The target is a thiamine-binding protein domain-containing protein from an Acidimicrobiaceae bacterium.

Target sequence (residues written without a prefix): MLSRMRIEFTIEPWVEGGHPPYVVAAVSTAEASGLDIDLGPFGTGVEGPADELYRLVPSVLEAAMTAGAERVSLQISWVPDR

Starting antibody Fv (heavy chain H: and light chain L:, each numbered sequentially): VH: EVKLEESGGGLVQPGGSMKLSCVASGFTFDHRRMNWVRQSPEKGLDWVAEIKYRSQNYVTHYAESVKGRFTISRDDSKNSVYLQMNNLRPEDTGIYYCTPSRNGILYWGQGTLVTVSA VL: DVVMTQTPLSLPVSLGDQASISCRSSQSVNPELLALRFHWFLQKPGQSPKLLIYKASNRASGVPERFSGSGSGTDFTLKISRVEAEDLGVYFCSQSLQYPFTFGGGTKLEIK

This is the structural model for those sequences.
């Protein structure tokens, strides 16, 4: 069984009640992966196979920073097998 | 092929309780959010509740009209999702669908009818 | 709550006609993000709803090319270029961007 990971990314500056262009760019990029995107008020989560997430992370970072983000914070963790 | 079998509906008096079940197959249940959506002629389609999966910490969300009265739960070992409904009201009447989702895209079961009538 | 308003509520057509259904949301803080969570469903008589169009413009598997979805921001449109008998039923729009998830009131496509 291939290992699964979860990434969570937070994109700053954070804007209450809205989705700034850099958040939209990052979420749209993550959506293109076809993985389930957990949209939260302060961050976005994605679970999937490690290989797919390793490829996704650089794309999300580039999309966010190019669109005007000042900072992207990432947490990456293994998802235990069931 | 995705298969969803809701059960547990029926006639109940106001103030009563009922538990709905849904058994799923044909997809990786552990990686799908599960929802209940109900349909009535008066209110149309009405989202009721969502439960996320293990890596999303089984977080739940409820429509305001059912919060505190309904509890969604899941048992991943049985590919099943449940809806415990307490203090039922006539406006809870409708066909209840079990709806797995990914990115908000819903797939629909056949539904089970819940009738709340004095 | 995001209110999804469909027009028309009833759409009588002759077979072979073009049909157009509109859905508008009460709010959008970002047009492209709403489209990512905007979907159309068809409920044929006696059946449960089934996915027709996802992310505003993508046809679900098995959906004929005569169906097309478009729109952005708060305004979305479903078009059927040439209505067939199998297309009859109630069409629903939906949003799953903000809790609670909400649906349009439905558009009944029926023969004149």
């Amino acid at each position: 069984m291939l290992s699964r990971m979860r990434i969570e990314f937070t994109i700053e500056p954070w804007v209450e009640g809205g989705h700034p262009p850099y958040v939209v760019a990052a979420v749209s990029t993550a959506e293109a992966s076809g993985l389930d995107i957990d949209l939260g008020p302060f961050g976005t989560g994605v679970e999937g196979p490690a290989d797919e997430l390793y490829r996704l992370v650089p794309s999300v970072l580039e999309a966010a920073m190019t669109a005007g983000a000042e900072r992207v914070s990432l947490q990456i963790s293994w998802v235990p097998d069931r | 092929e995705v298969k969803l079998e809701e059960s547990g509906g029926g006639l109940v008096q106001p103030g009563g309780s009922m538990k709905l079940s849904c058994v799923a197959s044909g997809f990786t249940f552990d990686h799908r959010r599960m929802n209940w959506v109900r349909q009535s002629p008066e209110k149309g389609l009405d989202w009721v509740a969502e439960i996320k999966y293990r890596s999303q910490n089984y977080v739940t969300h409820y429509a305001e009209s059912v919060k505190g009265r309904f509890t969604i739960s899941r048992d991943d070992s049985k590919n099943s999702v449940y809806l415990q409904m307490n203090n039922l009201r006539p406006e809870d009447t409708g066909i209840y669908y079990c709806t797995p989702s990914r990115n908000g895209i819903l797939y629909w079961g056949q539904g089970t009818l819940v009738t709340v009538s004095a | 709550d995001v209110v999804m308003t469909q027009t028309p509520l009833s759409l009588p057509v002759s077979l072979g006609d073009q049909a157009s259904i509109s859905c508008r949301s009460s709010q959008s803080v970002n047009p492209e993000l709403l489209a990512l969570r905007f979907h159309w469903f068809l409920q044929k008589p006696g059946q449960s709803p089934k996915l027709l169009i996802y992310k505003a413009s993508n046809r679900a598997s098995g959906v004929p090319e005569r169906f097309s979805g478009s729109g952005s921001g708060t305004d979305f449109t479903l078009k059927i270029s040439r209505v067939e008998a199998e297309d009859l039923g109630v069409y629903f729009c939906s949003q799953s961007l903000q809790y609670p998830f909400t649906f349009g009131g439905g558009t009944k496509l029926e023969i004149k």

All structures and binding effects described here are computed, not measured.

## Design 1

The changes are H:D30→S + H:S55→A + H:R102→H + H:N103→D. H:D30 grazes R82, while H:S55 hydrogen-bonds to E47 and rests against it and V79. In CDR-H3, H:R102 and H:N103 lie against D36, and H:N103 hydrogen-bonds to D36 and the backbone of L35 and I37.

The combination is predicted to be a heavy loss for binding, and no reliable complex emerges. An aspartate beside the acidic D36 is a plausible liability, but its effect cannot be separated from the others.

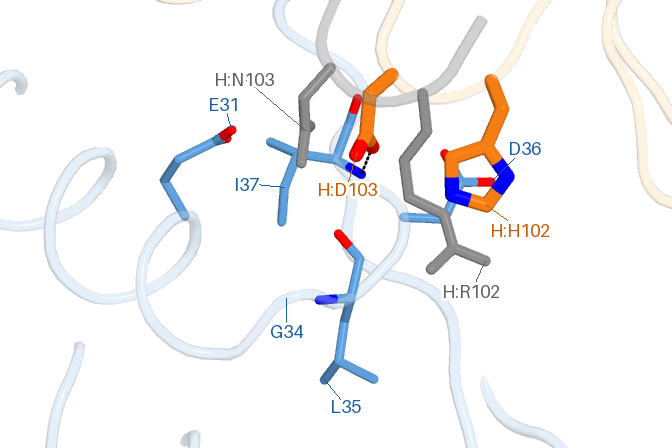
H:N103→D and H:R102→H near E31 and G34 to I37, with old side chains gray, new ones orange and target residues blue. Throughout, dashed lines are the polar contacts of just the one model drawn; some don't hold up in repeat predictions, and the text doesn't count them.

## Design 2

This design combines H:D30→Y + H:R33→H + H:S55→G + H:N103→S. Besides the residues facing R82, E47 and D36 in design 1, it replaces H:R33, which forms a salt bridge with D36 and a hydrogen bond to the I37 backbone.

Predicted binding falls steeply, and the binder's placement becomes uncertain. Histidine and serine are shorter than the residues they replace, so they may fail to reach the L35 to I37 loop.

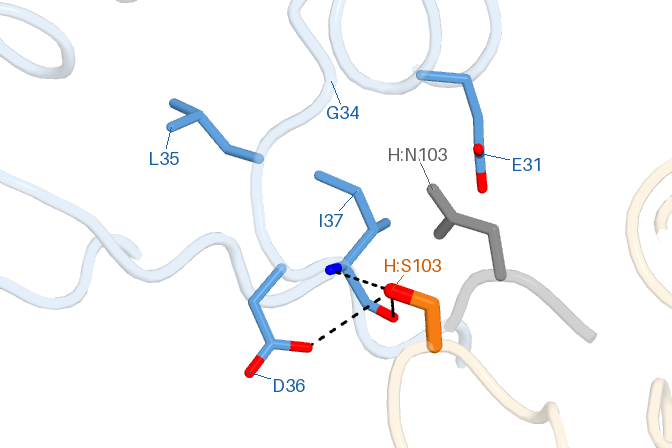
H:N103→S beside E31, G34, L35, D36 and I37.

## Design 3

H:S55→K + L:L36→Y enlarges the serine that meets E47 and V79, and a CDR-L1 leucine that brushes V27, S28 and E31 on a target helix.

The variant is predicted to engage the target far less strongly than the working design, still the starting Fv. No dependable structure explains why. Lysine could in principle pair with E47, but it may be too long for this site.

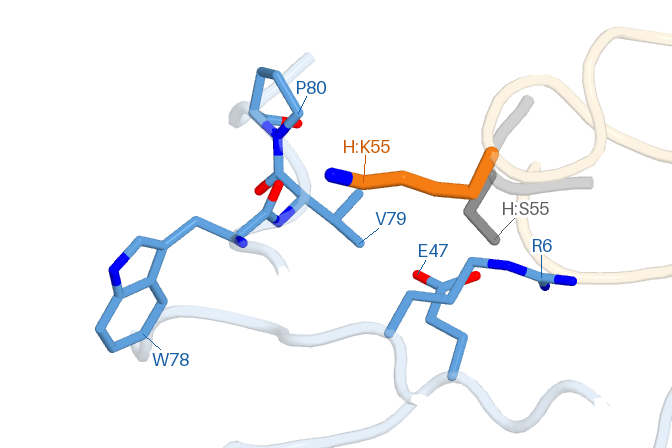
H:S55→K laid onto the earlier design's pose, near R6, E47 and V79.

## Design 4

In H:D30→E + L:R37→H, the aspartate at the edge of R82 is lengthened, and the CDR-L1 arginine that forms a salt bridge with E31 is replaced.

The model makes this a much worse binder than the working design and cannot place it with confidence. Histidine is short and mostly uncharged at neutral pH, so loss of the E31 pairing is the likelier cause.

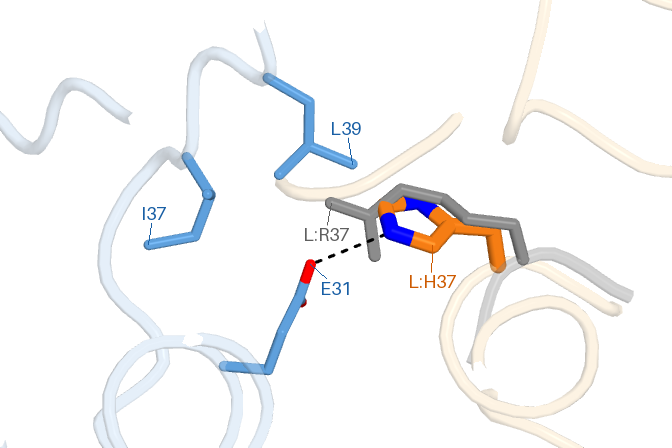
L:R37→H near E31, I37 and L39.

## Design 5

The changes are H:Y53→D + H:R54→G + L:L33→V + L:L36→H. In CDR-H2, H:Y53 hydrogen-bonds to D36 and lies against it, while H:R54 bonds to the P80 backbone and leans on R82. L:L33 covers H19 and V27, and L:L36 skims the helix.

Binding is expected to be far looser, with no well-defined complex. Added negative charge near D36, loss of the arginine and reduced nonpolar contact could each contribute.

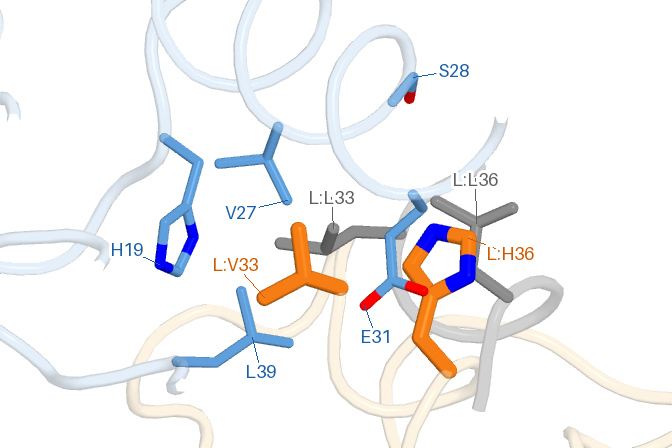
L:L33→V and L:L36→H near H19, V27, S28 and E31.

## Design 6

H:S55→T + H:R102→K makes conservative substitutions at the serine bonded to E47 and the arginine resting on D36.

The pair is predicted to be about neutral for binding and is not carried forward. H:T55 keeps the serine's contacts. H:K102 lies against L35 and D36 and hydrogen-bonds to the G34 backbone, while H:N103 loses its packing against D36. Retaining a hydroxyl and a positive charge probably preserves the essential chemistry.

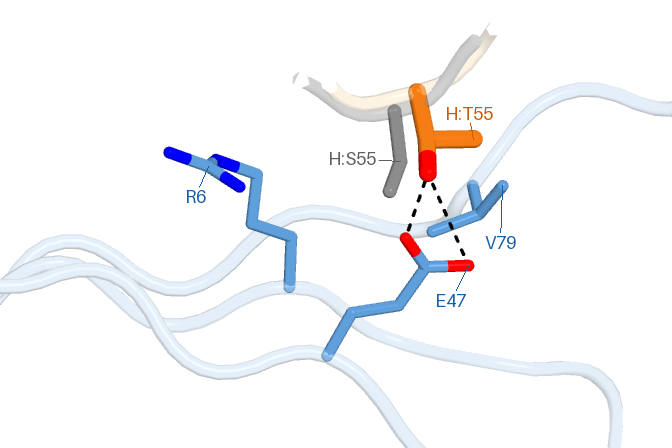
H:S55→T beside R6, E47 and V79.

## Design 7

H:S101→I alters a CDR-H3 residue that has no lasting contact with the target.

Predicted binding goes down, and the arrangement of the complex becomes uncertain. Direct contacts do not explain this. A bulky, branched side chain may distort the loop that presents H:R102 and H:N103.

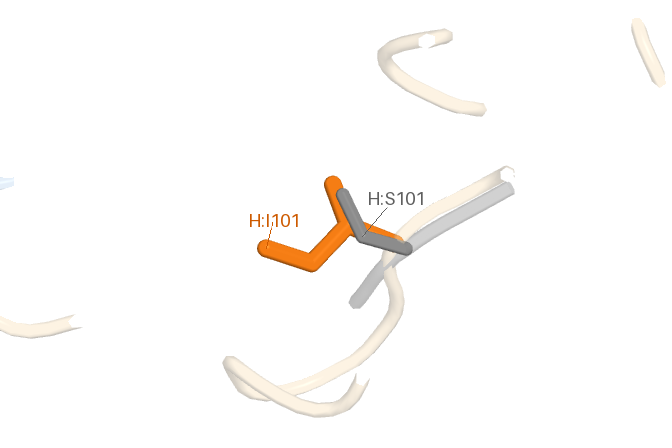
H:S101→I laid onto the earlier design's pose, with no target residue close enough to draw.

## Design 8

H:S55→R + H:Q56→K replaces the serine facing E47 and V79, and a glutamine that hydrogen-bonds to D36 and touches D38.

This variant is modelled as engaging much less strongly than the working design, without a trustworthy binding geometry. The acidic partners might seem to invite positive charge, but R6 is also close. Repulsion or crowding may outweigh any attraction.

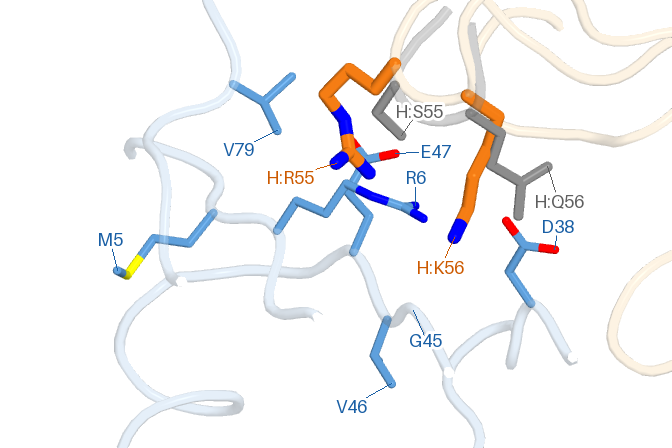
H:S55→R and H:Q56→K laid onto the earlier design's pose, near R6, D38, E47 and V79.

## Design 9

L:R37→N changes only the arginine paired with E31.

The result is predicted to be a far worse binder than the working design, and it has no settled position on the target. Here the loss belongs to a single change. Together with design 4, it suggests that E31 needs a long, positively charged partner at this position.

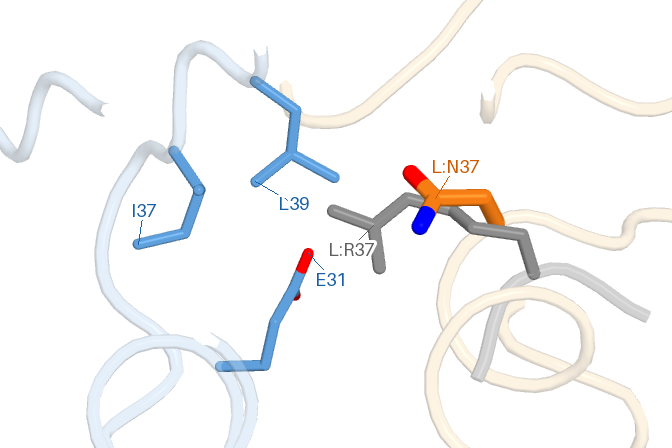
L:R37→N near E31, I37 and L39.

## Design 10

H:R54→S + H:N103→D replaces the arginine that meets P80 and R82, and the asparagine bonded along L35 to I37.

Binding is expected to be looser than in the working design. H:S54 makes no stable contact, and H:D103 sits near the like-charged E31. H:R33 also lets go of D36 and I37, and H:Y53 no longer presses against D36. Aspartate has the shape of asparagine, but its side chain cannot donate hydrogen bonds, which may help unsettle this region.

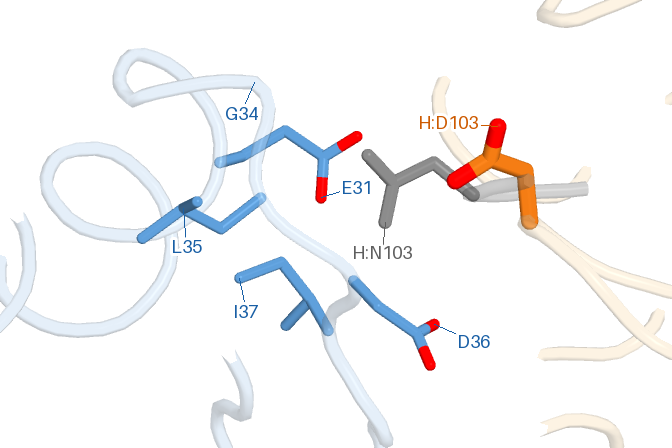
H:N103→D beside E31, G34, L35, D36 and I37.

## Design 11

H:H31→E + H:N103→K changes a CDR-H1 histidine lying against R4, along with the same asparagine.

The prediction is a loss for binding. Each new residue finds a salt bridge, H:E31 with R4 and H:K103 with the target's E31. However, the asparagine's hydrogen bonds disappear, as does the bond from H:Q56 to D36. Exposed ion pairs may be poor compensation for a close fit to the target's backbone.

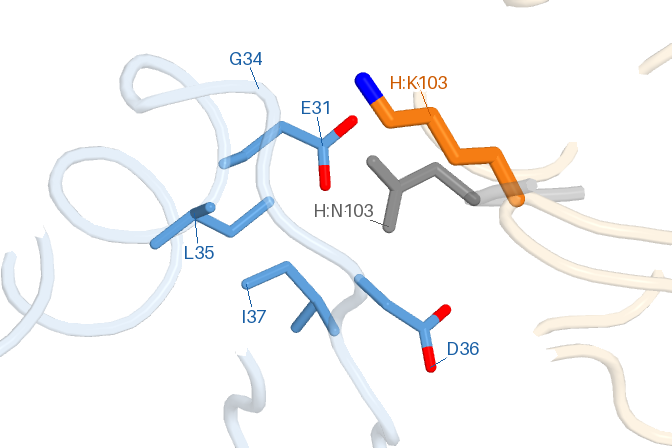
H:N103→K beside E31, G34, L35, D36 and I37.

## Design 12

H:V59→P changes a CDR-H2 residue with no persistent target contact.

Predicted binding goes up, and this becomes the working design. The proline makes no lasting contact either, but its neighbours shift. H:Q56 gives up its bond to D36 and settles against R6, while H:S55 loses its packing against E47. Proline restricts the backbone and may hold the loop in a more suitable shape.

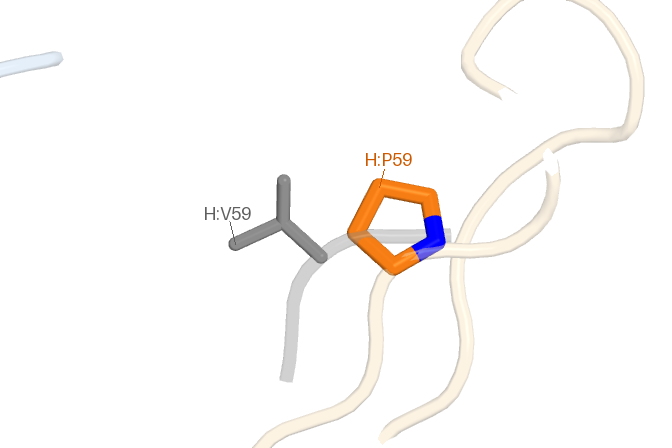
H:V59→P, with no target residue close enough to draw.

## Design 13

The changes are H:T28→D + H:F29→A + L:A35→L + L:L36→F. Only L:L36 touches the target steadily, resting on E31 in the working design.

The variant is predicted to engage the target more strongly, and all four changes are carried forward. L:F36 spans S28 and E31, and H:Y53 gains contact with E47. The other new residues make no steady contact. Broader coverage of the helix by the aromatic ring is a reasonable explanation, although indirect effects of the other changes cannot be excluded.

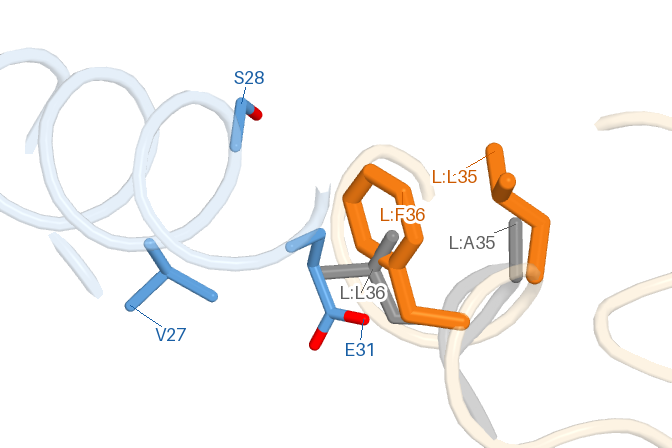
L:L36→F and L:A35→L near V27, S28 and E31.

## Design 14

H:R54→Y + H:R102→L + H:N103→D + L:F36→Y alters the arginine at P80 and R82, the CDR-H3 residues at D36, and the phenylalanine over S28 and E31.

It is computed to be a much worse binder than the working design. H:Y54 keeps contact with R82 but loses the P80 bond. H:L102 disengages, and H:D103 faces the like charge of D36. L:Y36 retains its packing and adds a hydrogen bond to S28, so the damage probably arises in the heavy chain.

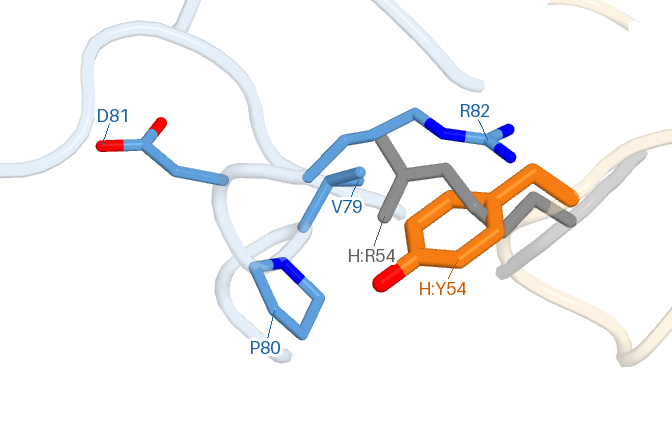
H:R54→Y beside V79, P80, D81 and R82.

## Design 15

H:N103→R changes only the asparagine that hydrogen-bonds along L35, D36 and I37.

Binding is expected to be far looser than in the working design. The arginine merely grazes G34 and D36, and H:Y53 loses contact with E47. Every design that replaces this asparagine fares worse, whether the substitute is acidic, basic or small. The site appears to select a compact amide that can both donate and accept hydrogen bonds.

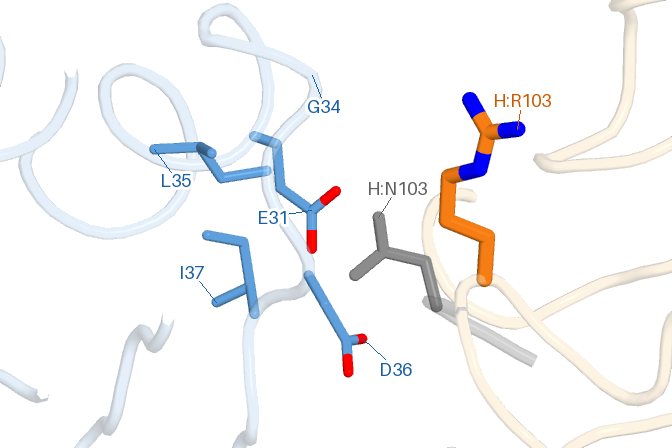
H:N103→R beside E31, G34, L35, D36 and I37.

## Design 16

H:K52→I replaces the CDR-H2 lysine that forms a salt bridge with D38.

This is predicted to be a loss for binding. The isoleucine finds no steady partner, H:R33 releases D36 and I37, and H:N103 loses its packing against D36. New contacts elsewhere (H:D30 with R82, L:F36 with V27 and L:L97 with L39) do not compensate. The lysine probably helps keep the neighbouring polar network aligned.

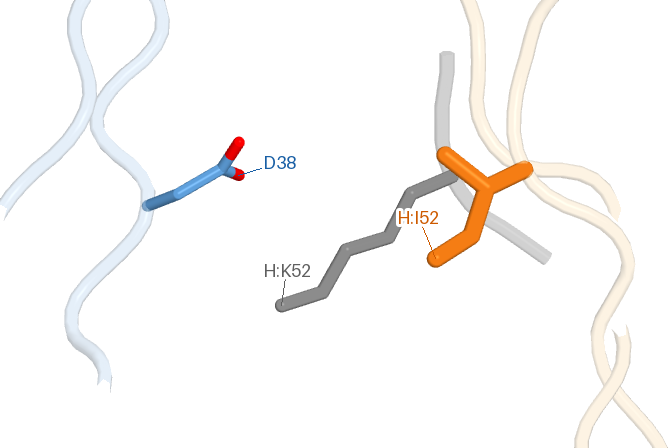
H:K52→I beside D38.

## Design 17

H:Y53→P + H:S55→A removes the hydroxyls that hydrogen-bond to D36 and E47. The tyrosine also lies against E47, and the serine against V79.

Predicted binding moves upward, and the pair enters the working design. H:P53 only brushes E47, while H:A55 stays on V79. CDR-H1 becomes more involved: H:D28 forms a salt bridge with R82, H:D30 rests against it, and H:H31 hydrogen-bonds to E47. H:R33 loses its bond to I37 and a salt bridge with D38. A less bulky, stiffer CDR-H2 may let CDR-H1 approach, though neither change is tested alone.

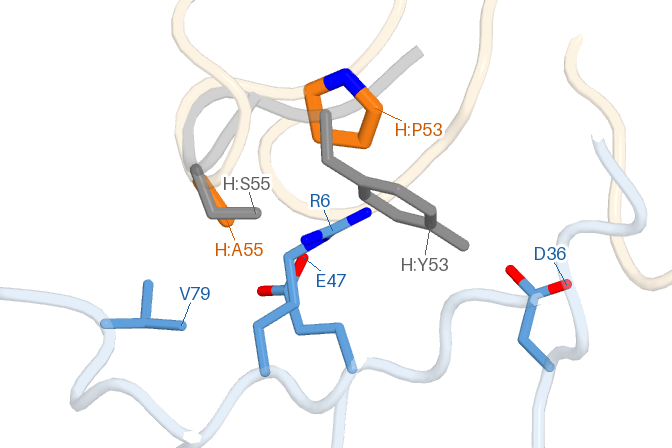
H:Y53→P and H:S55→A near R6, D36, E47 and V79.

## The final design

Design 17 is the best overall, with a confidently modelled interface and predicted binding far better than at the start. It carries H:T28→D + H:F29→A + H:Y53→P + H:S55→A + H:V59→P + L:A35→L + L:L36→F.

Final sequence: VH: EVKLEESGGGLVQPGGSMKLSCVASGFDADHRRMNWVRQSPEKGLDWVAEIKPRAQNYPTHYAESVKGRFTISRDDSKNSVYLQMNNLRPEDTGIYYCTPSRNGILYWGQGTLVTVSA VL: DVVMTQTPLSLPVSLGDQASISCRSSQSVNPELLLFRFHWFLQKPGQSPKLLIYKASNRASGVPERFSGSGSGTDFTLKISRVEAEDLGVYFCSQSLQYPFTFGGGTKLEIK

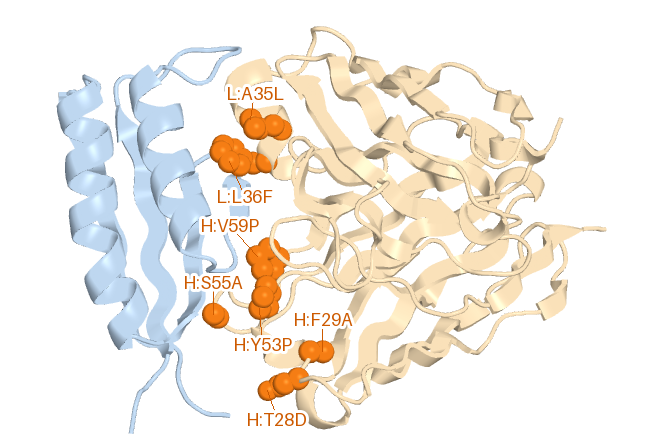
The whole final complex, with the target pale blue, the binder pale orange and side chains that differ from the start as orange spheres.

## What the target wants

The predictions favor long, basic side chains opposite the target's acidic residues: L:R37 and L:K55 at E31, H:R33 at D36, and H:K52 at D38. Single changes support the roles of L:R37 and H:K52. They also support asparagine at H:103, which bonds to the backbone of L35 and I37. Arginine or lysine appears to suit H:102.

Around this core, the favored design covers the helix and H19 with the nonpolar L:L33 and L:F36. It meets R82 with the acidic H:D28 and H:D30, and keeps H:R54 bonded to the P80 backbone. A small residue fits at H:55, while prolines at H:59 and possibly H:53 appear to help through loop shape.

The predictions disfavor removing the basic anchors, replacing H:N103 and putting isoleucine at H:101. Long, basic residues at H:55 also look unfavorable, though they appear only alongside other changes. A new salt bridge is not expected to be enough when it comes at the cost of hydrogen bonds to the target's backbone.